Redesigning a minibinder against shikimate kinase

The starting design is a helical minibinder of 71 residues that rests its first and third helices against shikimate kinase from Bacillota. The structures and effects described here are all predictions from a model, and none has been checked by experiment.

Target sequence: MKELTKNIVLIGMPGCGKTTIGKKLSEILKCDFCDVDEYIVNSTGKSINEIFENGEEFFRDIESKSIKEVSSCIPKVISTGGGAIKRKQNIDSLKEKGTIFFINRPIEDICSDVDVKSRPLLKDGVGKIYKLYEERYDLYKNYCDYEIINTDIDKCINQILRYI

Starting design: QRFLDPSEELSPEELLAKFEEFLRYFAAQRAAAEGRPGEAEEYPQSPEIQLDAFDMFDAFYGQYERERARQ

In silico complex, binder last:
């Protein structure tokens, strides 16, 4: 039996599959799964809404502290919020005891999860999403240890398992 | 203030409207933090603000989804 010596960290855009992949990985590997945003809620006793009422930077400070706490113990699968990569210190904390996988789900697949009856969202929102994606892609790519293209959840899981 | 209520099943159009409402709130809050309270754009144009709001909205959407999955 192989013992994990590092955390498995999943980063990527909203809708990329981090939570689904992360939960399945943790079941396969018999280790804990930690969603950082859920950890924030549980550890503070406050909803994300309540925390954000004190401002974006207040949330980001709590997020950075939470990432440092969560990443300090091995082994677990960690899923971060999409904005966690905006602070280099978060990446540094995650890499100290973890391997970072960028889950790259093609933007067309992310948008297609939304029902076709959401066509106005796709039409007007697709331009915004493409712009956001392009600006974030380089950041995710530069910070990750491995990029995994998610067109099939089981294939993503198998690829990740090969690297650990 | 709760931006996404787990008791509500939201259509994609309703989610876009919620994001646009949040974007205005987010931009207003950032302006106030920068010493410019009171004035908010109807539709904030800055890509940086839009990206940062989108990242923050992801946290609200994630919580909404987790709470809806609980029975």
């Amino acid at each position: 039996m192989k013992e994990l010596t590092k955390n498995i960290v999943l980063i990527g855009m909203p809708g990329c599959g981090k939570t689904t992949i992360g939960k399945k990985l943790s079941e396969i590997l018999k280790c804990d799964f930690c969603d950082v945003d859920e950890y924030i809620v549980n550890s503070t006793g406050k909803s994300i809404n309540e925390i954000f009422e004190n401002g974006e930077e207040f949330f980001r400070d709590i997020e950075s502290k939470s990432i440092k706490e969560v990443s300090s113990c091995i082994p677990k699968v960690i899923s971060t919020g999409g904005g966690a990569i905006k602070r280099k210190q978060n990446i540094d904390s995650l890499k100290e005891k973890g391997t970072i996988f960028f889950i790259n789900r093609p933007i067309e697949d992310i948008c297609s999860d939304v029902d076709v009856k959401s066509r106005p969202l796709l039409k007007d929102g697709v331009g915004k999403i493409y712009k956001l994606y392009e600006e974030r892609y380089d950041l995710y790519k530069n910070y990750c240890d491995y990029e995994i293209i998610n067109t099939d959840i089981d294939k993503c899981i198998n690829q990740i398992l090969r690297y650990i | 203030q709760r931006f996404l209520d787990p008791s509500e099943e939201l259509s994609p159009e309703e989610l876009l409207a919620k994001f646009e409402e949040f974007l205005r709130y987010f931009a207003a809050q950032r302006a106030a933090a920068e010493g410019r309270p009171g004035e908010a754009e109807e539709y904030p144009q800055s890509p940086e603000i839009q990206l940062d709001a989108f990242d923050m909205f992801d946290a609200f959407y994630g919580q909404y989804e987790r709470e809806r999955a609980r029975q």

The binder's Phe22, Tyr25, Phe26, Met56 and Phe60 gather around target Phe52. Along helix 3, binder Asp52 and Asp55 form salt bridges with target Arg136, while binder Phe54 and Asp58 lie against target Pro14. Each candidate makes its replacements in the reference, meaning the best binder so far.

1. Q: What comes of changing tyrosine 25 to leucine and leucine 51 to serine? The tyrosine touches target Phe52, and the original leucine touches target Arg136.

A: The pair is predicted to impair binding and is dropped. Binder Ser51 hydrogen-bonds to target Arg136, but binder Leu25 has no steady partner. The new polar contacts may not repay the lost packing.

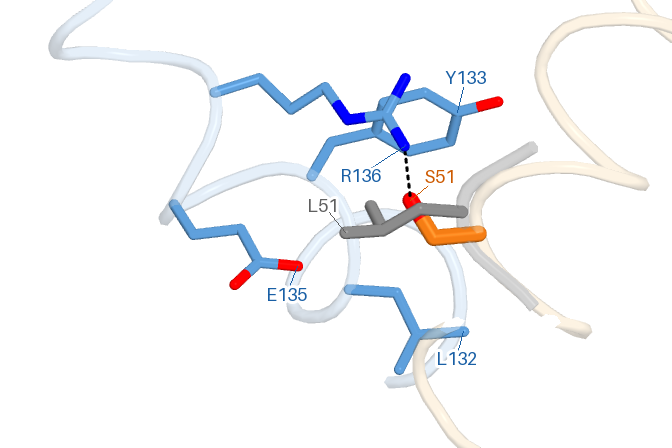
Leucine 51 to serine near target Leu132 and Arg136, with the old side chain gray, the new one orange and target residues blue. Each close-up shows one of several predicted models, with close polar atoms joined by dashes; the discussion ignores those that don't recur across predictions.

2. Q: What about phenylalanine 22 to leucine with phenylalanine 54 to valine? These rings rest on target Phe52 and Pro14, respectively.

A: The predicted loss is large, and the reference stays. The binder cannot be placed reliably, so its contacts are unknown. Shrinking both rings plausibly loosens separate parts of the interface at once.

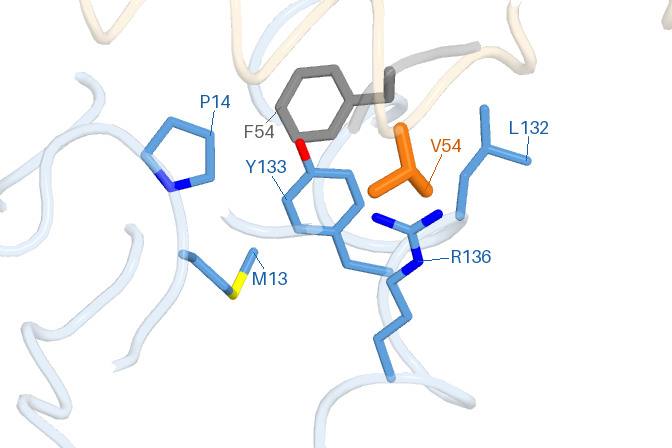
Phenylalanine 54 to valine near target Met13, Pro14 and Tyr133.

3. Q: How does phenylalanine 22 to leucine fare alongside phenylalanine 26 to leucine? Both rings meet target Phe52, and the latter also meets target Glu56.

A: This is predicted to impair binding and is set aside. No dependable arrangement emerges, though leucines may cover the target's ring less well than aromatic side chains do.

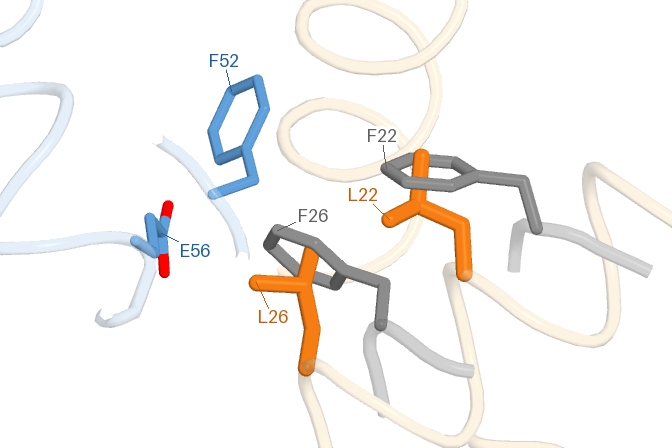
Phenylalanines 22 and 26 to leucine, beside target Phe52 and Glu56.

4. Q: What follows from methionine 56 to leucine and phenylalanine 60 to isoleucine? The methionine contacts target Phe52 and Phe59, and the phenylalanine contacts target Ile48, Asn49 and Phe52.

A: A predicted gain makes this the reference. Binder Leu56 keeps both aromatic partners, while binder Ile60 gives up target Phe52. The binder shifts, bringing its Gln1 backbone to target Ser47 and Glu50 and its Phe3 to target Asn49. The compact side chains may allow better seating, though neither can be credited alone.

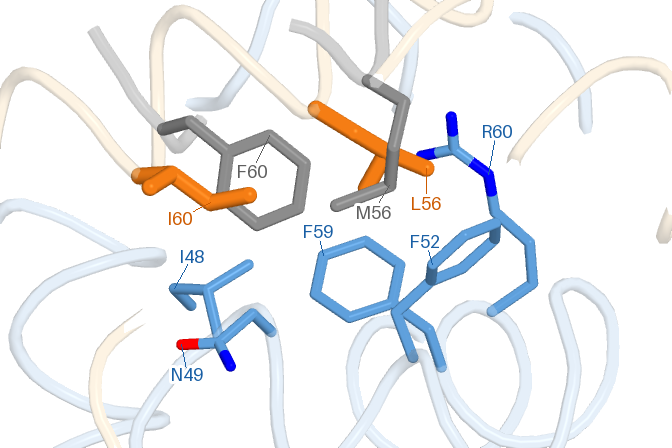
Methionine 56 to leucine and phenylalanine 60 to isoleucine, among target Ile48, Asn49, Phe52 and Phe59.

5. Q: What is the effect of arginine 2 to leucine and phenylalanine 22 to asparagine? The arginine, in the opening loop, touches target Ser47, and the ring touches target Phe52.

A: The candidate is predicted to impair binding severely and is discarded. Its position is uncertain, but a small polar amide is probably a poor substitute within an aromatic cluster.

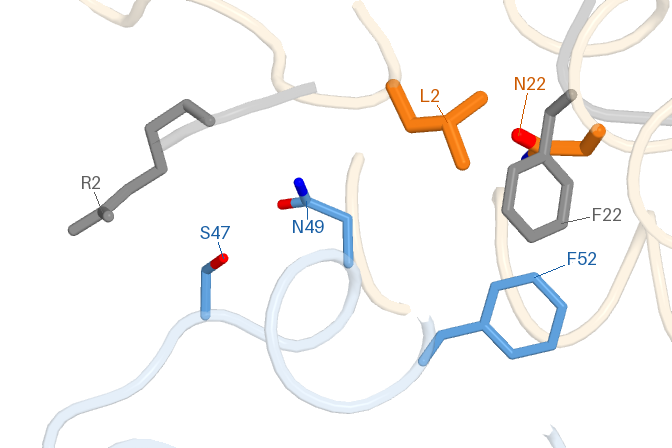
Arginine 2 to leucine and phenylalanine 22 to asparagine, overlaid on the reference's pose near target Ser47, Asn49 and Phe52.

6. Q: What happens with phenylalanine 26 to tyrosine and aspartate 58 to phenylalanine? The first sits against target Phe52 and Glu56, the second against target Pro14.

A: There is a predicted loss, so neither is kept. Binder Phe58 extends to target Gly15. Binder Tyr26 hydrogen-bonds to target Glu56, which loses its salt bridge with binder Arg30, so the hydroxyl may displace a more useful partner.

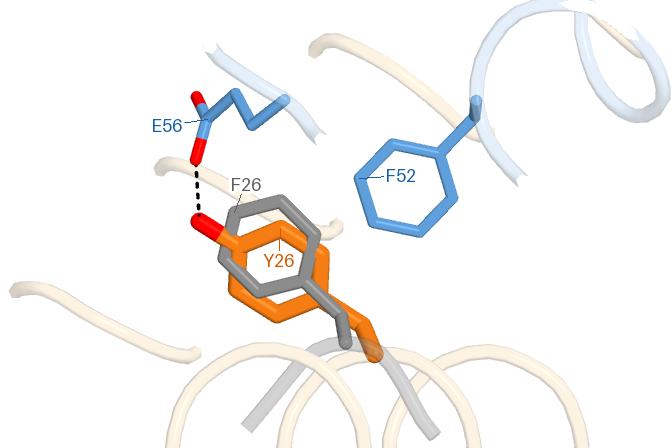
Phenylalanine 26 to tyrosine beside target Phe52 and Glu56.

7. Q: What do alanine 59 to methionine and arginine 66 to asparagine do in helix 3? The alanine meets target Asp37 and Ile48, and the arginine meets target Glu38.

A: Predicted binding is about the same, and the reference stands. Binder Met59 also reaches target Phe59, and binder Asn66 hydrogen-bonds to target Glu38. Binder Gln50 leaves target Leu121, perhaps offsetting these additions.

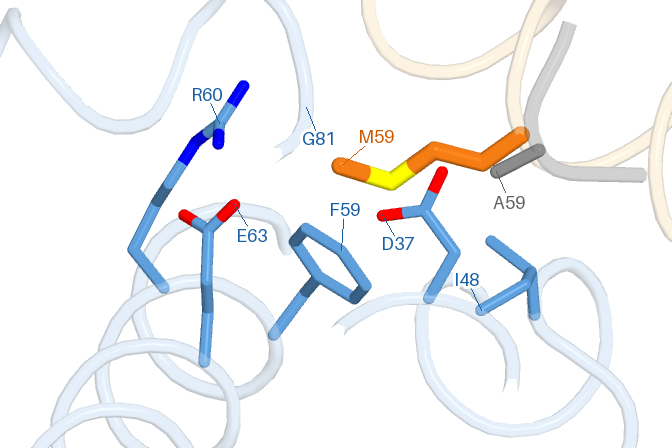
Alanine 59 to methionine near target Asp37, Ile48 and Phe59.

8. Q: How does phenylalanine 26 to tyrosine combine with leucine 51 to aspartate? The ring contacts target Phe52 and Glu56, and the leucine lies along target Leu132 and Arg136.

A: A large predicted loss rules the pair out, and no reliable placement is found. Putting a charge against target Leu132 may be costly even with an arginine nearby, though the tyrosine could contribute too.

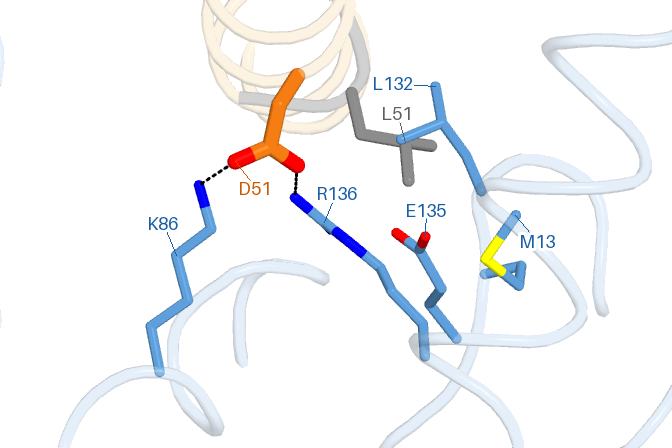
Leucine 51 to aspartate near target Leu132, Glu135 and Arg136.

9. Q: What about aspartate 55 to asparagine and leucine 56 to valine? The aspartate touches target Gly82 and pairs with target Arg136, while the leucine spans target Phe52 and Phe59.

A: Little change in binding is predicted, and the reference remains. Binder Asn55 loses the salt bridge but adds target Gly83, and binder Val56 no longer reaches target Phe59. The contacts do not explain this tolerance.

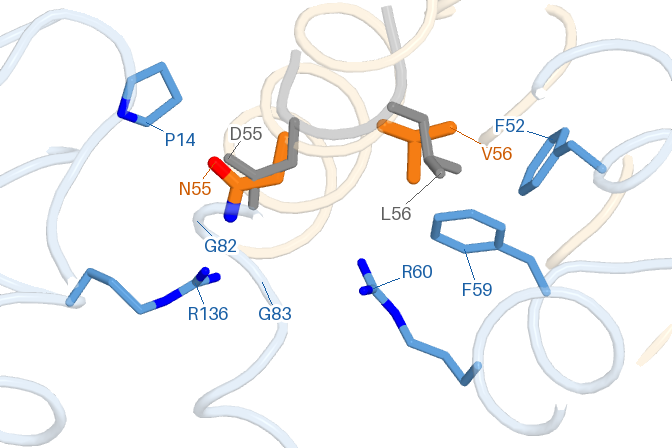
Aspartate 55 to asparagine and leucine 56 to valine, with target Phe52, Phe59, Gly82 and Arg136.

10. Q: What results from leucine 56 to glutamate and glutamine 63 to tryptophan? The leucine meets target Phe52 and Phe59. The glutamine touches target Val41 and Ser47 and hydrogen-bonds to the backbone of target Ile48.

A: Together they are predicted to impair binding greatly and are dropped. Binder Glu56 forms salt bridges with target Arg60 and Lys86, but leaves target Phe59 and sits near the target's own Glu56. Binder Trp63 packs more widely but lacks the backbone bond. Charge repulsion and that missing bond may outweigh the additions.

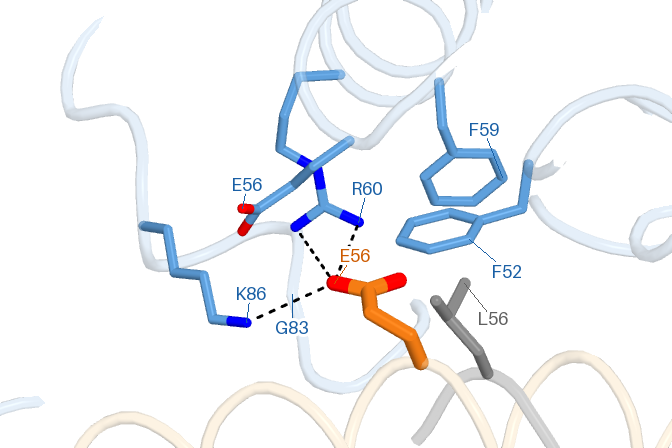
Leucine 56 to glutamate among target Phe52, Glu56, Arg60 and Lys86.

11. Q: How do leucine 15 to valine and glutamine 63 to glutamate fare? The leucine, in helix 1, has no steady target contact, while the glutamine meets target Val41, Ser47 and Ile48.

A: They are predicted to improve binding, and both enter the reference. Binder Val15 grazes target Ser118 and Pro120, and binder Glu63 retains the glutamine's contacts, including the backbone bond. Such small differences leave the gain unexplained.

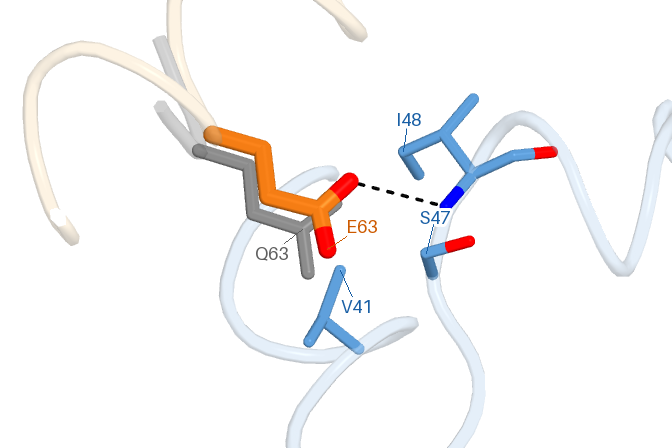
Glutamine 63 to glutamate beside target Val41, Ser47 and Ile48.

12. Q: What if phenylalanine 26 to tyrosine accompanies aspartate 58 to tryptophan? The phenylalanine touches target Phe52 and Glu56. The aspartate rests on target Pro14 and now pairs with target Arg119.

A: The result is a predicted loss, leaving the reference in place. Binder Trp58 keeps the proline contact without the salt bridge. Binder Tyr26 again bonds to target Glu56 as binder Arg30 lets go, suggesting that lost charge pairs are part of the cost.

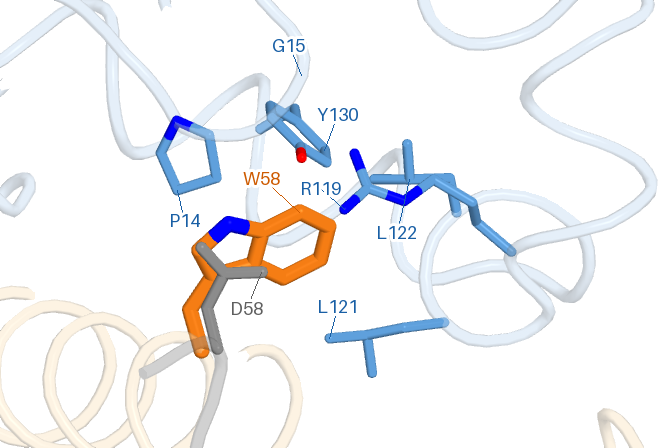
Aspartate 58 to tryptophan near target Pro14, Gly15 and Arg119.

13. Q: What comes of glutamine 29 to methionine and phenylalanine 54 to arginine? The glutamine hydrogen-bonds to the target backbone at Phe52 and Glu56, and the ring nestles among target Pro14, Leu121 and Leu122.

A: This pair is predicted to impair binding and is not kept. Binder Met29 touches target Phe52 but cannot make those bonds. Binder Arg54 bonds to the backbone of target Leu121 and pairs with target Asp124, but leaves target Pro14 and Leu122. Either sacrifice could be responsible.

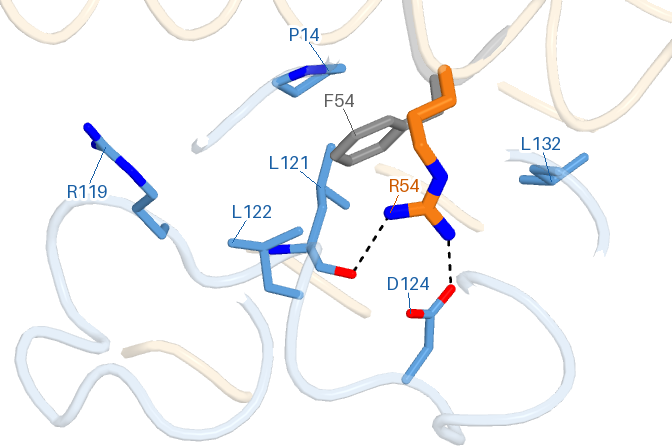
Phenylalanine 54 to arginine among target Pro14, Leu121, Leu122 and Asp124.

14. Q: What about glutamine 29 to arginine with leucine 56 to methionine? The glutamine bonds to the target backbone at Phe52 and Glu56, and the leucine contacts target Phe52 and Phe59.

A: Predicted binding holds roughly level, so the reference is unchanged. Binder Arg29 bonds to the backbone of target Glu53 instead, and binder Met56 keeps both aromatic partners. Each seems to do much the same job as its predecessor.

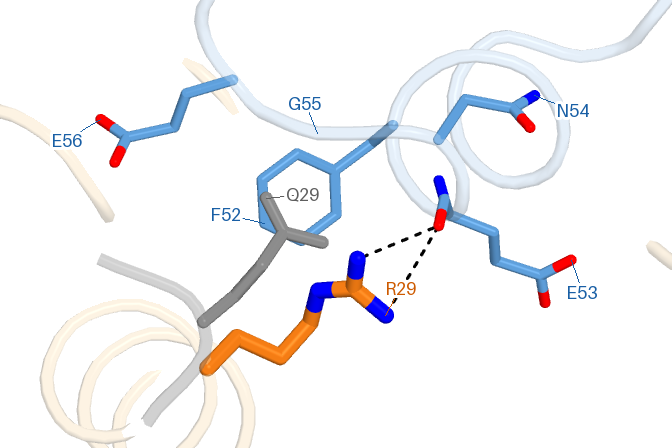
Glutamine 29 to arginine near target Phe52, Glu53 and Glu56.

15. Q: What follows from valine 15 to histidine and tyrosine 25 to leucine? The valine brushes target Ser118 and Pro120, and the tyrosine leans on target Phe52.

A: The predicted loss is large, and both are discarded. Without a trustworthy placement, the cause could be the histidine's bulk, the leucine's fit or both.

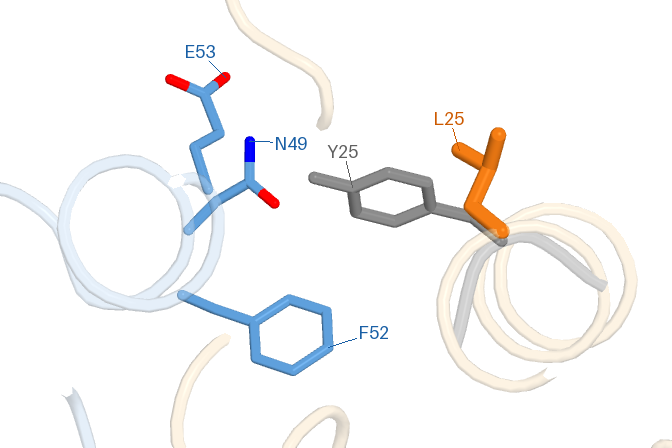
Tyrosine 25 to leucine, overlaid on the reference's pose near target Asn49, Phe52 and Glu53.

16. Q: What happens with glutamine 1 to serine and tyrosine 25 to isoleucine? The glutamine's backbone hydrogen-bonds to target Ser47 and Glu50, and the tyrosine touches target Phe52.

A: The candidate is predicted to improve binding and becomes the reference. Binder Ser1 keeps those bonds and adds others to target Asn49 and Glu53, while binder Ile25 only skims target Phe52. A better-anchored chain end is a plausible reason, although the replacements are not tried separately.

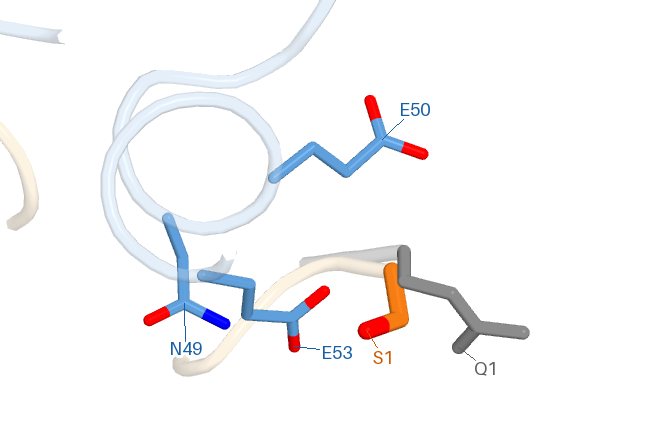
Glutamine 1 to serine beside target Asn49, Glu50 and Glu53.

17. Q: How do aspartate 55 to asparagine and arginine 66 to asparagine combine? The aspartate meets target Gly82 and Gly83 and pairs with target Arg136, while the arginine touches target Glu38.

A: They bring a predicted loss and are left out. Binder Asn55 touches target Pro14 and Gly82 without the salt bridge, and binder Asn66 has no steady partner. Each appeared earlier in a neutral pair, so their cost may depend on the surrounding sequence.

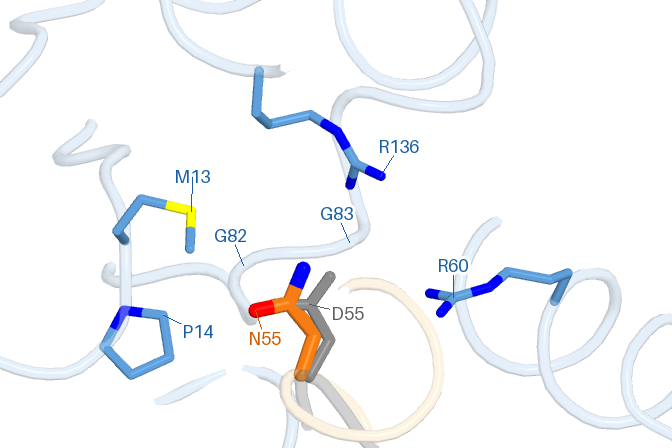
Aspartate 55 to asparagine near target Pro14, Gly82, Gly83 and Arg136.

18. Q: What is the effect of aspartate 55 to arginine and aspartate 58 to isoleucine? The first pairs with target Arg136 beside target Gly82 and Gly83, and the second rests on target Pro14.

A: This is predicted to impair binding sharply, and the reference stays. No dependable complex emerges, but a long, positive side chain probably suits neither the space by the glycines nor the target's nearby arginine.

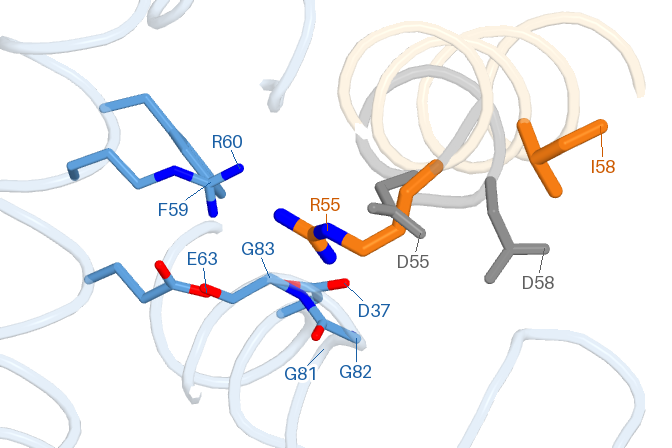
Aspartate 55 to arginine and aspartate 58 to isoleucine, with target Asp37, Arg60, Gly82 and Gly83.

19. Q: What do leucine 16 to methionine and glutamate 63 to glutamine do? The leucine lies along target Ser118, Arg119 and Pro120, and the glutamate meets target Val41, Ser47 and Ile48.

A: Predicted binding hardly moves, and neither is adopted. Binder Met16 lightly touches target Pro120 and Leu121. Binder Gln63 keeps the bond to the backbone of target Ile48, suggesting that a charge is not essential here.

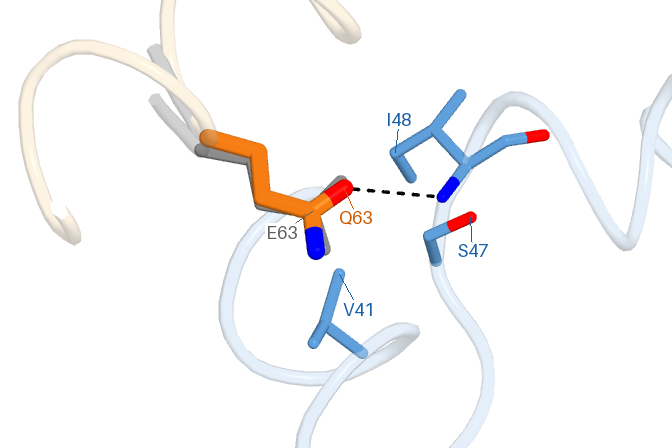
Glutamate 63 to glutamine beside target Val41, Ser47 and Ile48.

The best design overall is candidate 16, a large predicted gain over the start. It carries Ser1, Val15, Ile25, Leu56, Ile60 and Glu63.

Final design: SRFLDPSEELSPEEVLAKFEEFLRIFAAQRAAAEGRPGEAEEYPQSPEIQLDAFDLFDAIYGEYERERARQ

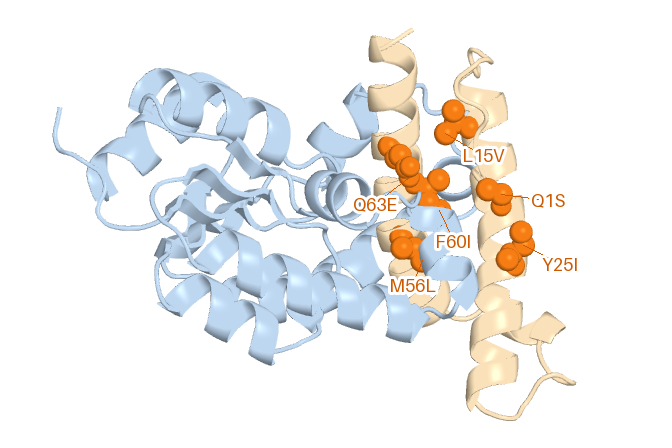
The final complex, with the target pale blue, the binder pale orange and side chains that differ from the start as orange spheres.

Because replacements come in pairs, the preferences of single positions are inferences. The predictions favor a nonpolar cluster around target Phe52, Phe59 and Ile48, with phenylalanines at binder positions 22 and 26, leucine or a similar residue at 56, and isoleucine at 60. Binder position 25 need not be aromatic, although both candidates with leucine there show predicted losses. Elsewhere they favor binder Leu51 against target Leu132 and binder Phe54 against target Pro14.

Around this packing, the predictions favor serine at binder position 1, side chains at 29 and 63 that hydrogen-bond to the target backbone, binder Arg30 paired with target Glu56, and binder aspartates facing target Arg136. They argue against shrinking binder Phe22, adding a hydroxyl to binder Phe26, or giving the binder acids at 51 or 56, arginine at 54 or 55, or bulky nonpolar residues at 58.